# Substitutions in a nanobody against an Imm33-like protein

The target was a bacterial Imm33-like domain-containing protein.

Target sequence: MSVVRQQGEICWQQNLIPLFPNFNQSVVISDGVYEGKDIEGIRYASPQDESGWYLITDDYNEDIKSLKMVHFYHVAFARPDILKYLALPFGYRFLMKGGKFEINKDEEV

Starting nanobody, numbered sequentially: QLQLVESGGGLVQAGGSMRLSCAASRNSNPPLYGWHRQAPGKQRELVAKIILGDPYYADSVKGRFTISRDNTKNTVYLQMNSLKVEDTAVYYCAAKGLRGYSAYWGQGTQVTVSS

Modelled complex:
């Protein structure tokens, strides 16, 4: 699969071992994700049935009740542009702005 | 600006229990809280964190510590059971939104476990 190769390639460029999500895992999203808005993603350590991904856009109103938990395959169909970044391991973040991506390890909380 | 206030620390005998509280000063309810600790001469380490409602623990505290949150009180808790002398540290509460790198930290509360 071309997406899996791209996911591996992104992680290898960062000297990281990829953590591949599967289609049955959940993802947390804000409003704007399905509308194609720029995404800031963060991957937190999670139970086995969750991918650990939180995908946030500028439409997020800072109300955690507005967040939605969806299956990974819905995100994969709606947002193919970010899929190659979704094998980043726990604690990693990507920022998409205008089709450009930055990858960082998140600061500890 | 968000302020975090820890409470509940003190002296406890080994094998005992203690509950720490962290109250947030704003009605905004950050999705991520963490408890960290720093023992004398050691680096600060993550103890537990909770994201929306999903808790995560350091291996050294699994099965003994429980993190929880009460959204109606803007408060997060750390229940510490079966305490060991090695758990002696200053415990810090932290909070973060899902966007950006800014985090908010409390002042810390001392936990001392006597043998």
């Amino acid at each position: 699969m071309s997406v899996v190769r791209q996911q591996g390639e992104i992680c290898w460029q960062q000297n990281l071992i990829p953590l591949f999500p599967n289609f049955n895992q959940s993802v947390v999203i804000s409003d704007g994700v399905y509308e194609g808005k720029d995404i800031e993603g963060i991957r937190y350590a999670s139970p086995q049935d969750e991918s650990g991904w939180y995908l946030i856009t500028d439409d997020y109103n800072e109300d955690i009740k507005s967040l939605k938990m969806v299956h990974f395959y819905h995100v994969a169909f709606a947002r193919p542009d970010i899929l190659k970044y979704l094998a980043l391991p726990f604690g990693y973040r990507f920022l998409m702005k205008g089709g450009k991506f930055e990858i960082n390890k998140d600061e500890e909380v | 600006q968000l302020q975090l206030v820890e409470s509940g620390g003190g002296l406890v005998q080994a094998g005992g229990s203690m509950r720490l509280s962290c109250a947030a000063s704003r009605n905004s309810n950050p999705p991520l809280y963490g408890w960290h600790r720093q023992a004398p001469g050691k680096q600060r380490e993550l103890v537990a964190k909770i994201i929306l409602g999903d808790p995560y623990y350091a291996d050294s505290v699994k099965g003994r510590f429980t993190i929880s949150r009460d959204n109606t009180k803007n408060t997060v808790y750390l229940q510490m059971n079966s305490l060991k002398v090695e758990d002696t540290a200053v415990y810090y509460c932290a909070a973060k939104g899902l966007r950006g790198y800014s985090a908010y930290w409390g002042q810390g509360t001392q936990v001392t476990v006597s043998s």

Every structure and binding outcome here was computed, not measured.

## Ser102→Thr

Ser102, in the binder's CDR3, had no steady target contact. Threonine was predicted to be neutral, and the starting design remained the parent. The new residue made no stable contact either, which probably explained the indifference.

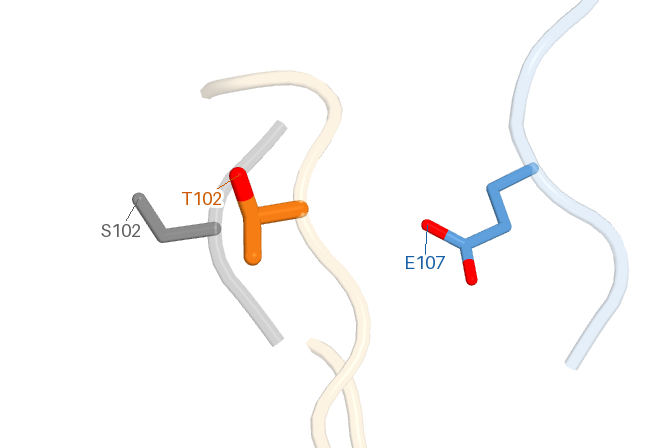
Ser102→Thr near target Glu107, with the old side chain gray, the new one orange and target residues blue. In every panel, a dashed line is a polar contact in that particular model; the discussion ignores those that don't recur across predictions.

## Pro31→Asn, Asp54→Asn and Leu98→Ile

Pro31 (CDR1) touched target Ile64, Asp54 (CDR2) lay near target Glu50, and Leu98 (CDR3) rested against target Tyr54, Ile56 and Leu67. Predicted affinity fell. The variant could not be placed reliably, so contacts offered no explanation.

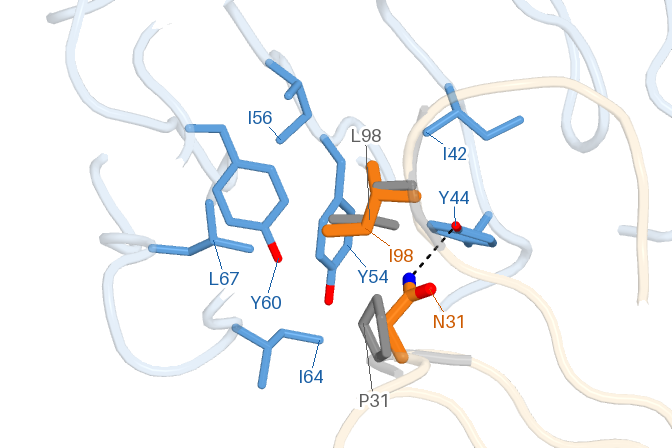
Leu98→Ile and Pro31→Asn with target Tyr54, Ile56 and Ile64.

## Leu32→Asn, Asp54→Gly and Ala95→Val

Leu32 (CDR1) lay against target Tyr44 and Val109, Ala95 (CDR3) grazed that valine, and Asp54 faced target Glu50. The modelled interaction got weaker. No dependable pose emerged, though losing the nonpolar leucine may have contributed.

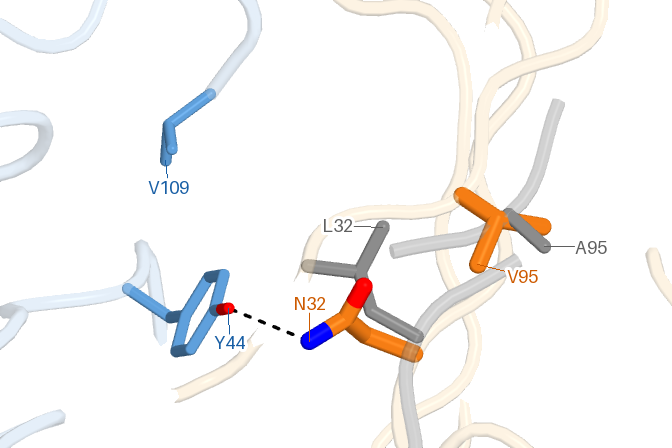
Leu32→Asn and Ala95→Val with target Tyr44 and Val109.

## Arg99→Trp and Gly100→Arg

In CDR3, Arg99 formed salt bridges with target Glu40 and Asp58, and Gly100's backbone hydrogen-bonded to the same glutamate. Predicted affinity fell sharply. The pose was uncertain, but the loop may have struggled to fit these bulky replacements.

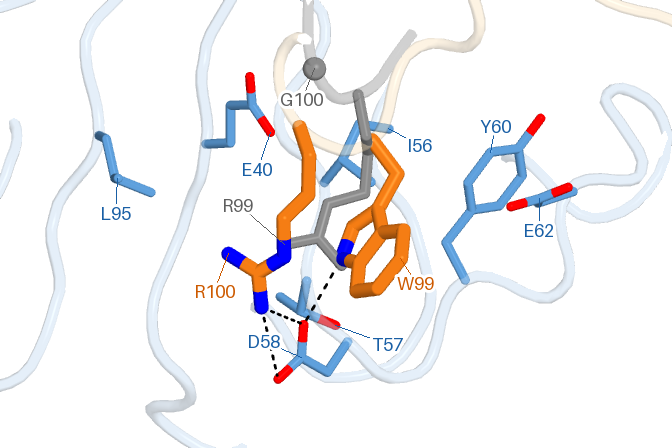
Arg99→Trp and Gly100→Arg with target Glu40, Asp58 and Glu62.

## Ile51→Tyr and Leu98→Phe

Ile51 (CDR2) touched target Tyr44 and Tyr54, while Leu98 occupied the adjoining hydrophobic patch. The pair was predicted to be deleterious. Without a trustworthy pose, crowding by the new rings was only a possibility.

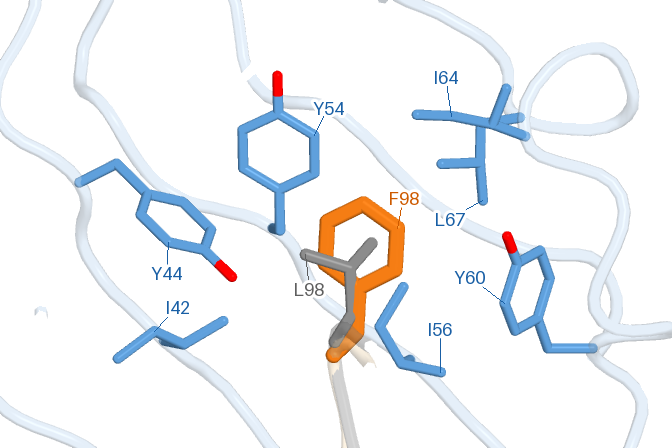
Leu98→Phe with target Tyr54, Ile56 and Leu67.

## Tyr56→Phe

The binder's Tyr56 (CDR2) hydrogen-bonded to the backbone of target Ala45 and touched target Ser46 and Pro47. Predicted affinity was essentially unchanged, and the parent was retained. Phenylalanine still met Ser46, and the hydroxyl appeared dispensable.

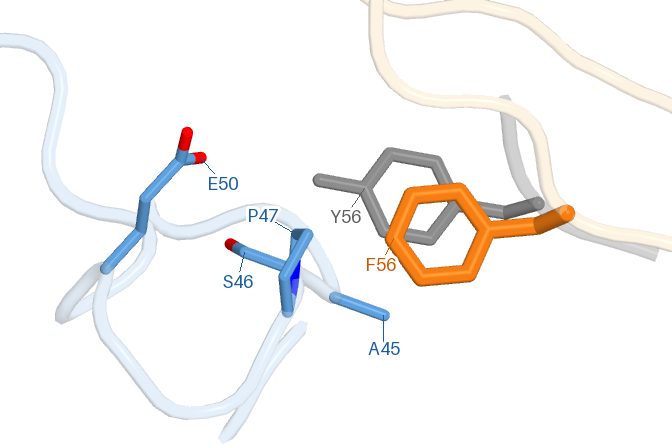
Tyr56→Phe with target Ala45, Ser46 and Pro47.

## Arg99→Tyr

Besides pairing with target Glu40 and Asp58, Arg99 leaned on target Ile56. With tyrosine, predicted affinity decreased. The pose was unresolved, but a neutral ring cannot form salt bridges, so this acidic patch probably preferred the positive charge.

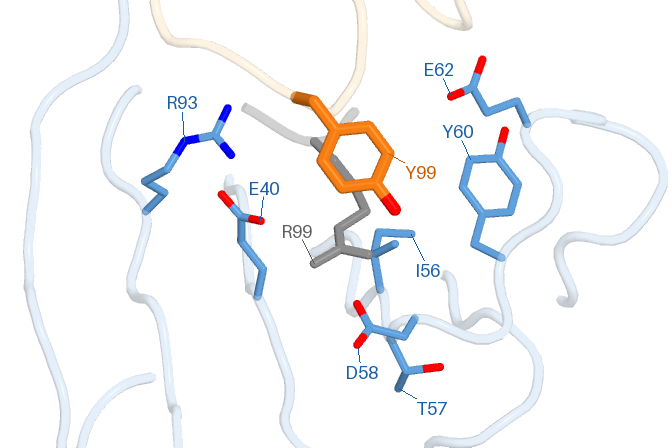
Arg99→Tyr with target Glu40, Ile56 and Asp58.

## Asn29→Ser, Pro31→Ile and Asp54→Asn

Asn29 and Pro31 in CDR1 both touched target Ile64, and Asp54 sat close to the like charge of target Glu50. Predicted affinity rose greatly, and this variant became the parent.

Ile31 reached target Tyr44 and Tyr54 as well as Ile64, Asn54 touched target Pro47 and hydrogen-bonded to Glu50, and Ser29 made only glancing contact. Broader hydrophobic packing and relief of charge repulsion were both plausible causes, though no substitution was tested alone.

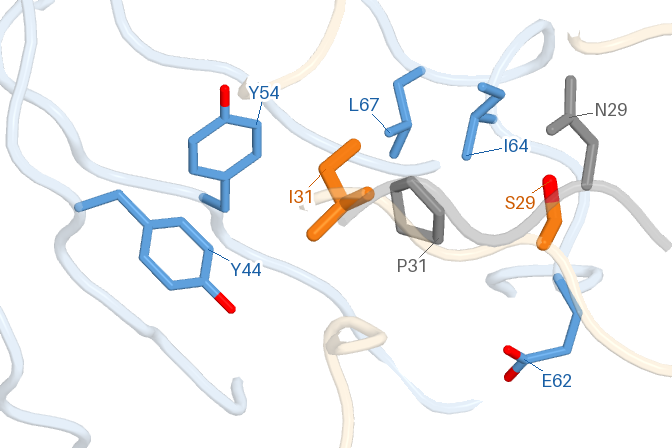
Pro31→Ile and Asn29→Ser with target Tyr44, Tyr54 and Ile64.

## Pro30→Tyr, Tyr101→Asn and Ser102→His

Pro30 (CDR1) grazed target Ile64. Tyr101 (CDR3) touched target Asp106 and shared a backbone hydrogen bond with target Glu107, which Ser102 brushed. The modelled interaction weakened. Asn101 made new contacts, but binder Lys96 and Gly97 let go of target Tyr44, perhaps outweighing them.

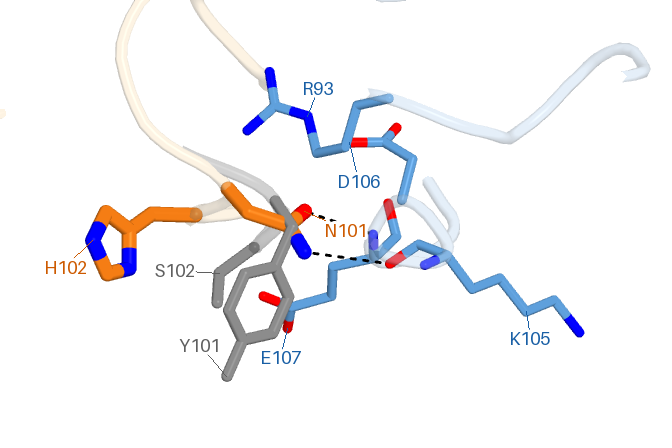
Tyr101→Asn and Ser102→His with target Arg93, Asp106 and Glu107.

## Pro30→Ala and Leu52→Phe

Leu52 (CDR2) sat against target Tyr54 and Ile64, while Pro30 only skimmed the latter. Predicted affinity decreased. Phe52 kept Ile64 but lost Tyr54, and Ala30 had no lasting contact. A poorly fitting ring or a looser CDR1 could have been responsible.

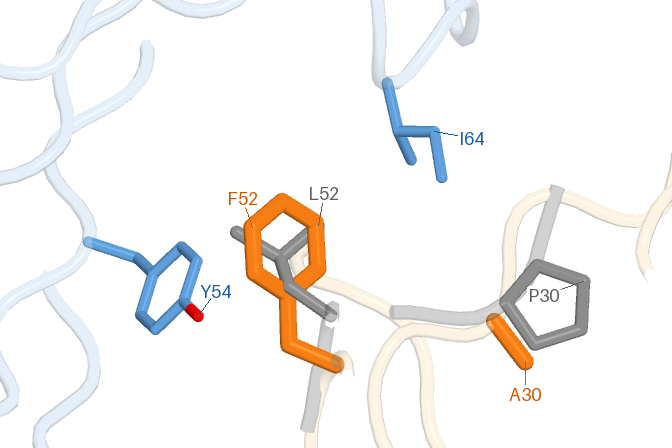
Leu52→Phe and Pro30→Ala with target Tyr54 and Ile64.

## Ser29→Leu, Tyr56→Asn and Leu98→Trp

Ser29 brushed target Glu62 and Ile64, Tyr56 touched target Ser46, and Leu98 nestled among target Tyr54, Ile56, Tyr60 and Leu67. The combination was predicted to be strongly deleterious. Leu29 stayed peripheral, Asn56 lost steady contact, and Trp98 retained only Ile56 and Tyr60. Tryptophan may have been too large, although losing the ring at binder position 56 could also have mattered.

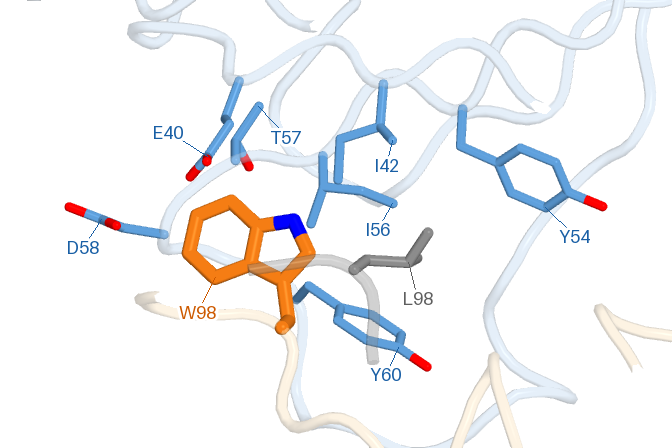
Leu98→Trp with target Tyr54, Ile56 and Tyr60.

## Ala95→Gly

Ala95 made only faint contact with target Val109. Predicted affinity fell when its methyl group was removed. Gly95 had no stable contact, and binder Lys96 and Gly97 lost target Tyr44, suggesting that alanine helped shape CDR3.

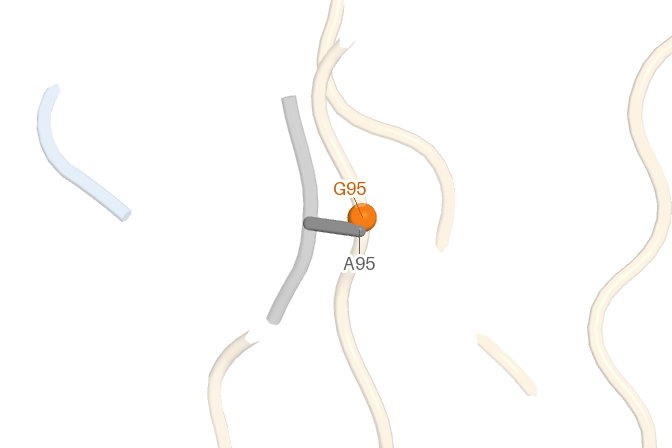
Ala95→Gly, with no target residue close enough to draw.

## Gly100→Ala

In this parent, Gly100's backbone hydrogen-bonded to target Glu40 and Arg93. The modelled interaction got much stronger, and the substitution was carried forward.

Ala100 kept only the Arg93 bond, and some packing was lost elsewhere. However, binder Arg99 gained a salt bridge with Glu40, while binder Lys96 and Lys49 gained hydrogen bonds to target Tyr44 and the Val109 backbone, respectively. Alanine permits fewer backbone conformations than glycine and may have steadied the loop.

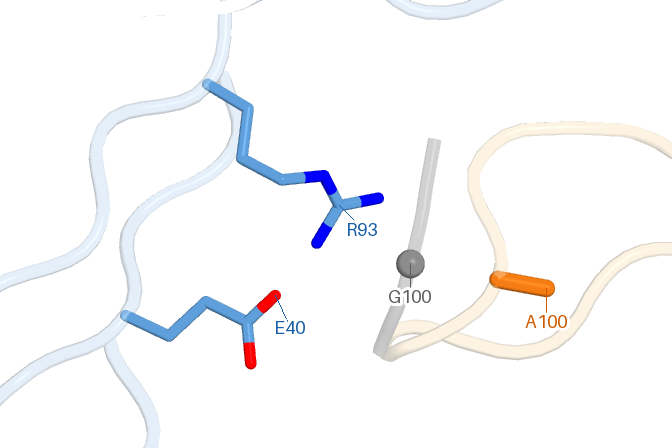
Gly100→Ala with target Glu40 and Arg93.

## Leu52→Asp and Asn54→Lys

Leu52 lay against target Tyr54, while Asn54 touched target Pro47 and hydrogen-bonded to target Glu50. Predicted affinity decreased. Asp52 hydrogen-bonded to Tyr54 and Lys54 formed a salt bridge with Glu50, but these may not have repaid the cost of stripping water from charged groups.

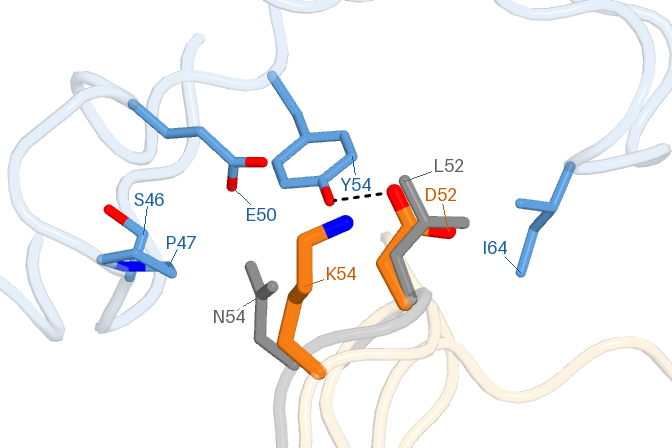
Asn54→Lys and Leu52→Asp with target Pro47, Glu50 and Tyr54.

## Pro30→Gly, Ile51→Leu and Tyr101→Asp

Pro30 skimmed target Ile64, Ile51 met target Tyr44, and Tyr101 engaged target Arg93, Asn104 and the Glu107 backbone. The modelled interaction became far weaker. The binder shifted, with Leu51 still on Tyr44 but Gly30 and Asp101 lacking steady contacts. Trading a ring for a negative charge near target Asp106 and Glu107 was one plausible cause.

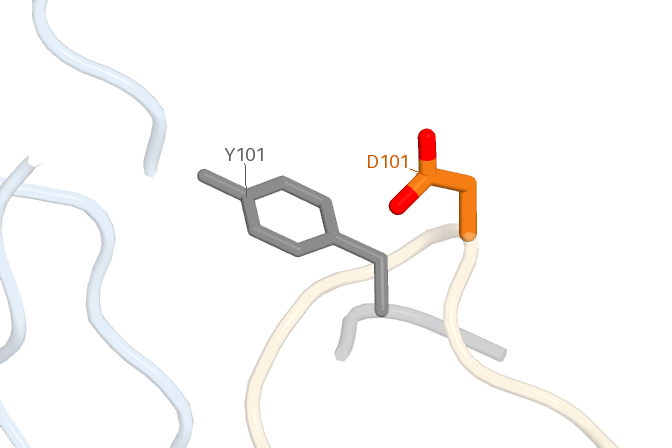
Tyr101→Asp, with the old binder laid onto the new pose and no target residue close enough to draw.

## Leu52→Tyr and Tyr56→Phe

Leu52 touched target Tyr54, and binder Tyr56 hydrogen-bonded to the target backbone at Ala45 and Ser46. Predicted affinity increased, making this variant the parent.

Tyr52 spread across target Val28, Tyr54, Ile64 and Met69, while Phe56 rested on Ala45. The wider packing was the likelier cause, since Tyr56→Phe alone had been neutral, albeit in another parent. A ring was no guarantee, as the earlier variant pairing Phe52 with Ala30 had fared worse.

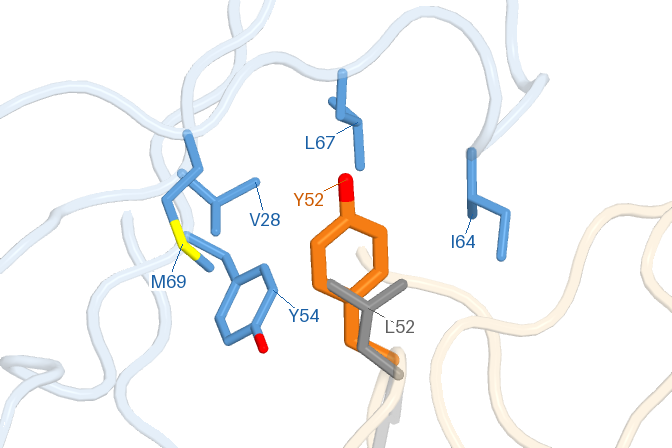
Leu52→Tyr with target Val28, Tyr54, Ile64 and Met69.

## Leu98→Arg

Leu98 sat against target Tyr54, Ile56 and Tyr60. Predicted affinity fell steeply with arginine. The new side chain formed salt bridges with target Glu40, Asp58 and Glu62 but gave up leucine's hydrophobic packing, which apparently mattered more.

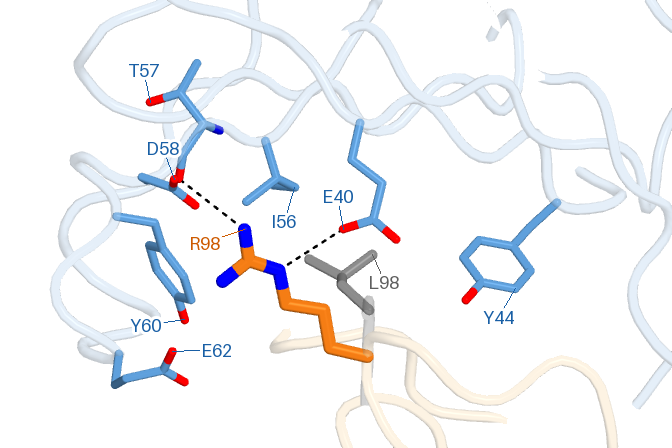
Leu98→Arg with target Glu40, Asp58 and Glu62.

## Ile31→Phe and Asn54→Tyr

Ile31 touched target Tyr44 and Tyr54, and Asn54 engaged target Pro47 and Glu50. The substitutions were predicted to be deleterious. Both replacements kept those partners, and Phe31 added target Ile64. However, binder Tyr52 lost target Val28 and Tyr54, perhaps displaced by a new ring.

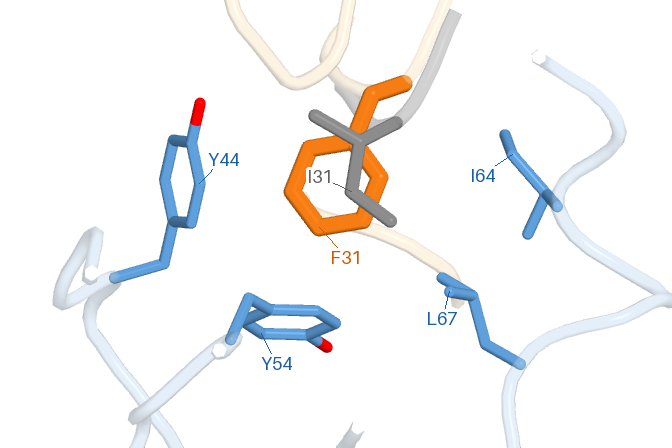
Ile31→Phe with target Tyr44, Tyr54 and Ile64.

## The final design and what the target favored

The best design carried Asn29→Ser, Pro31→Ile, Leu52→Tyr, Asp54→Asn, Tyr56→Phe and Gly100→Ala. Its interface was confidently modelled, and its predicted affinity was far above the start's.

Final sequence: QLQLVESGGGLVQAGGSMRLSCAASRNSSPILYGWHRQAPGKQRELVAKIIYGNPFYADSVKGRFTISRDNTKNTVYLQMNSLKVEDTAVYYCAAKGLRAYSAYWGQGTQVTVSS

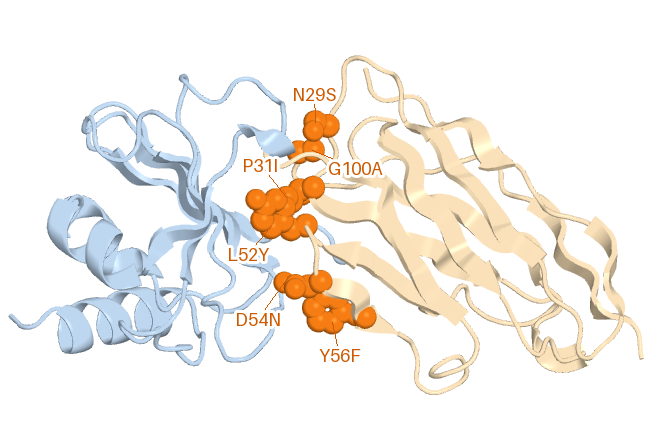
The final complex, with the target pale blue, the binder pale orange and substituted side chains as orange spheres.

The predictions favored well-fitted hydrophobic cover for target Tyr44, Tyr54, Ile56 and Ile64, supplied by binder Ile31, Leu32, Ile51, Tyr52 and Leu98. Around that core, they favored neutral Asn54 beside target Glu50, positive Arg99 facing target Glu40 and Glu62, and aromatic Tyr101 against target Arg93 and Asn104. Alanine was preferred to glycine at binder positions 95 and 100, while position 56 accepted tyrosine or phenylalanine.

They argued against swapping Leu98's packing for charge or Arg99's charge for a ring. Less certainly, because the substitutions came in groups, they also disfavored aspartate at binder positions 52 and 101 and extra bulk at 31, 51 and 98.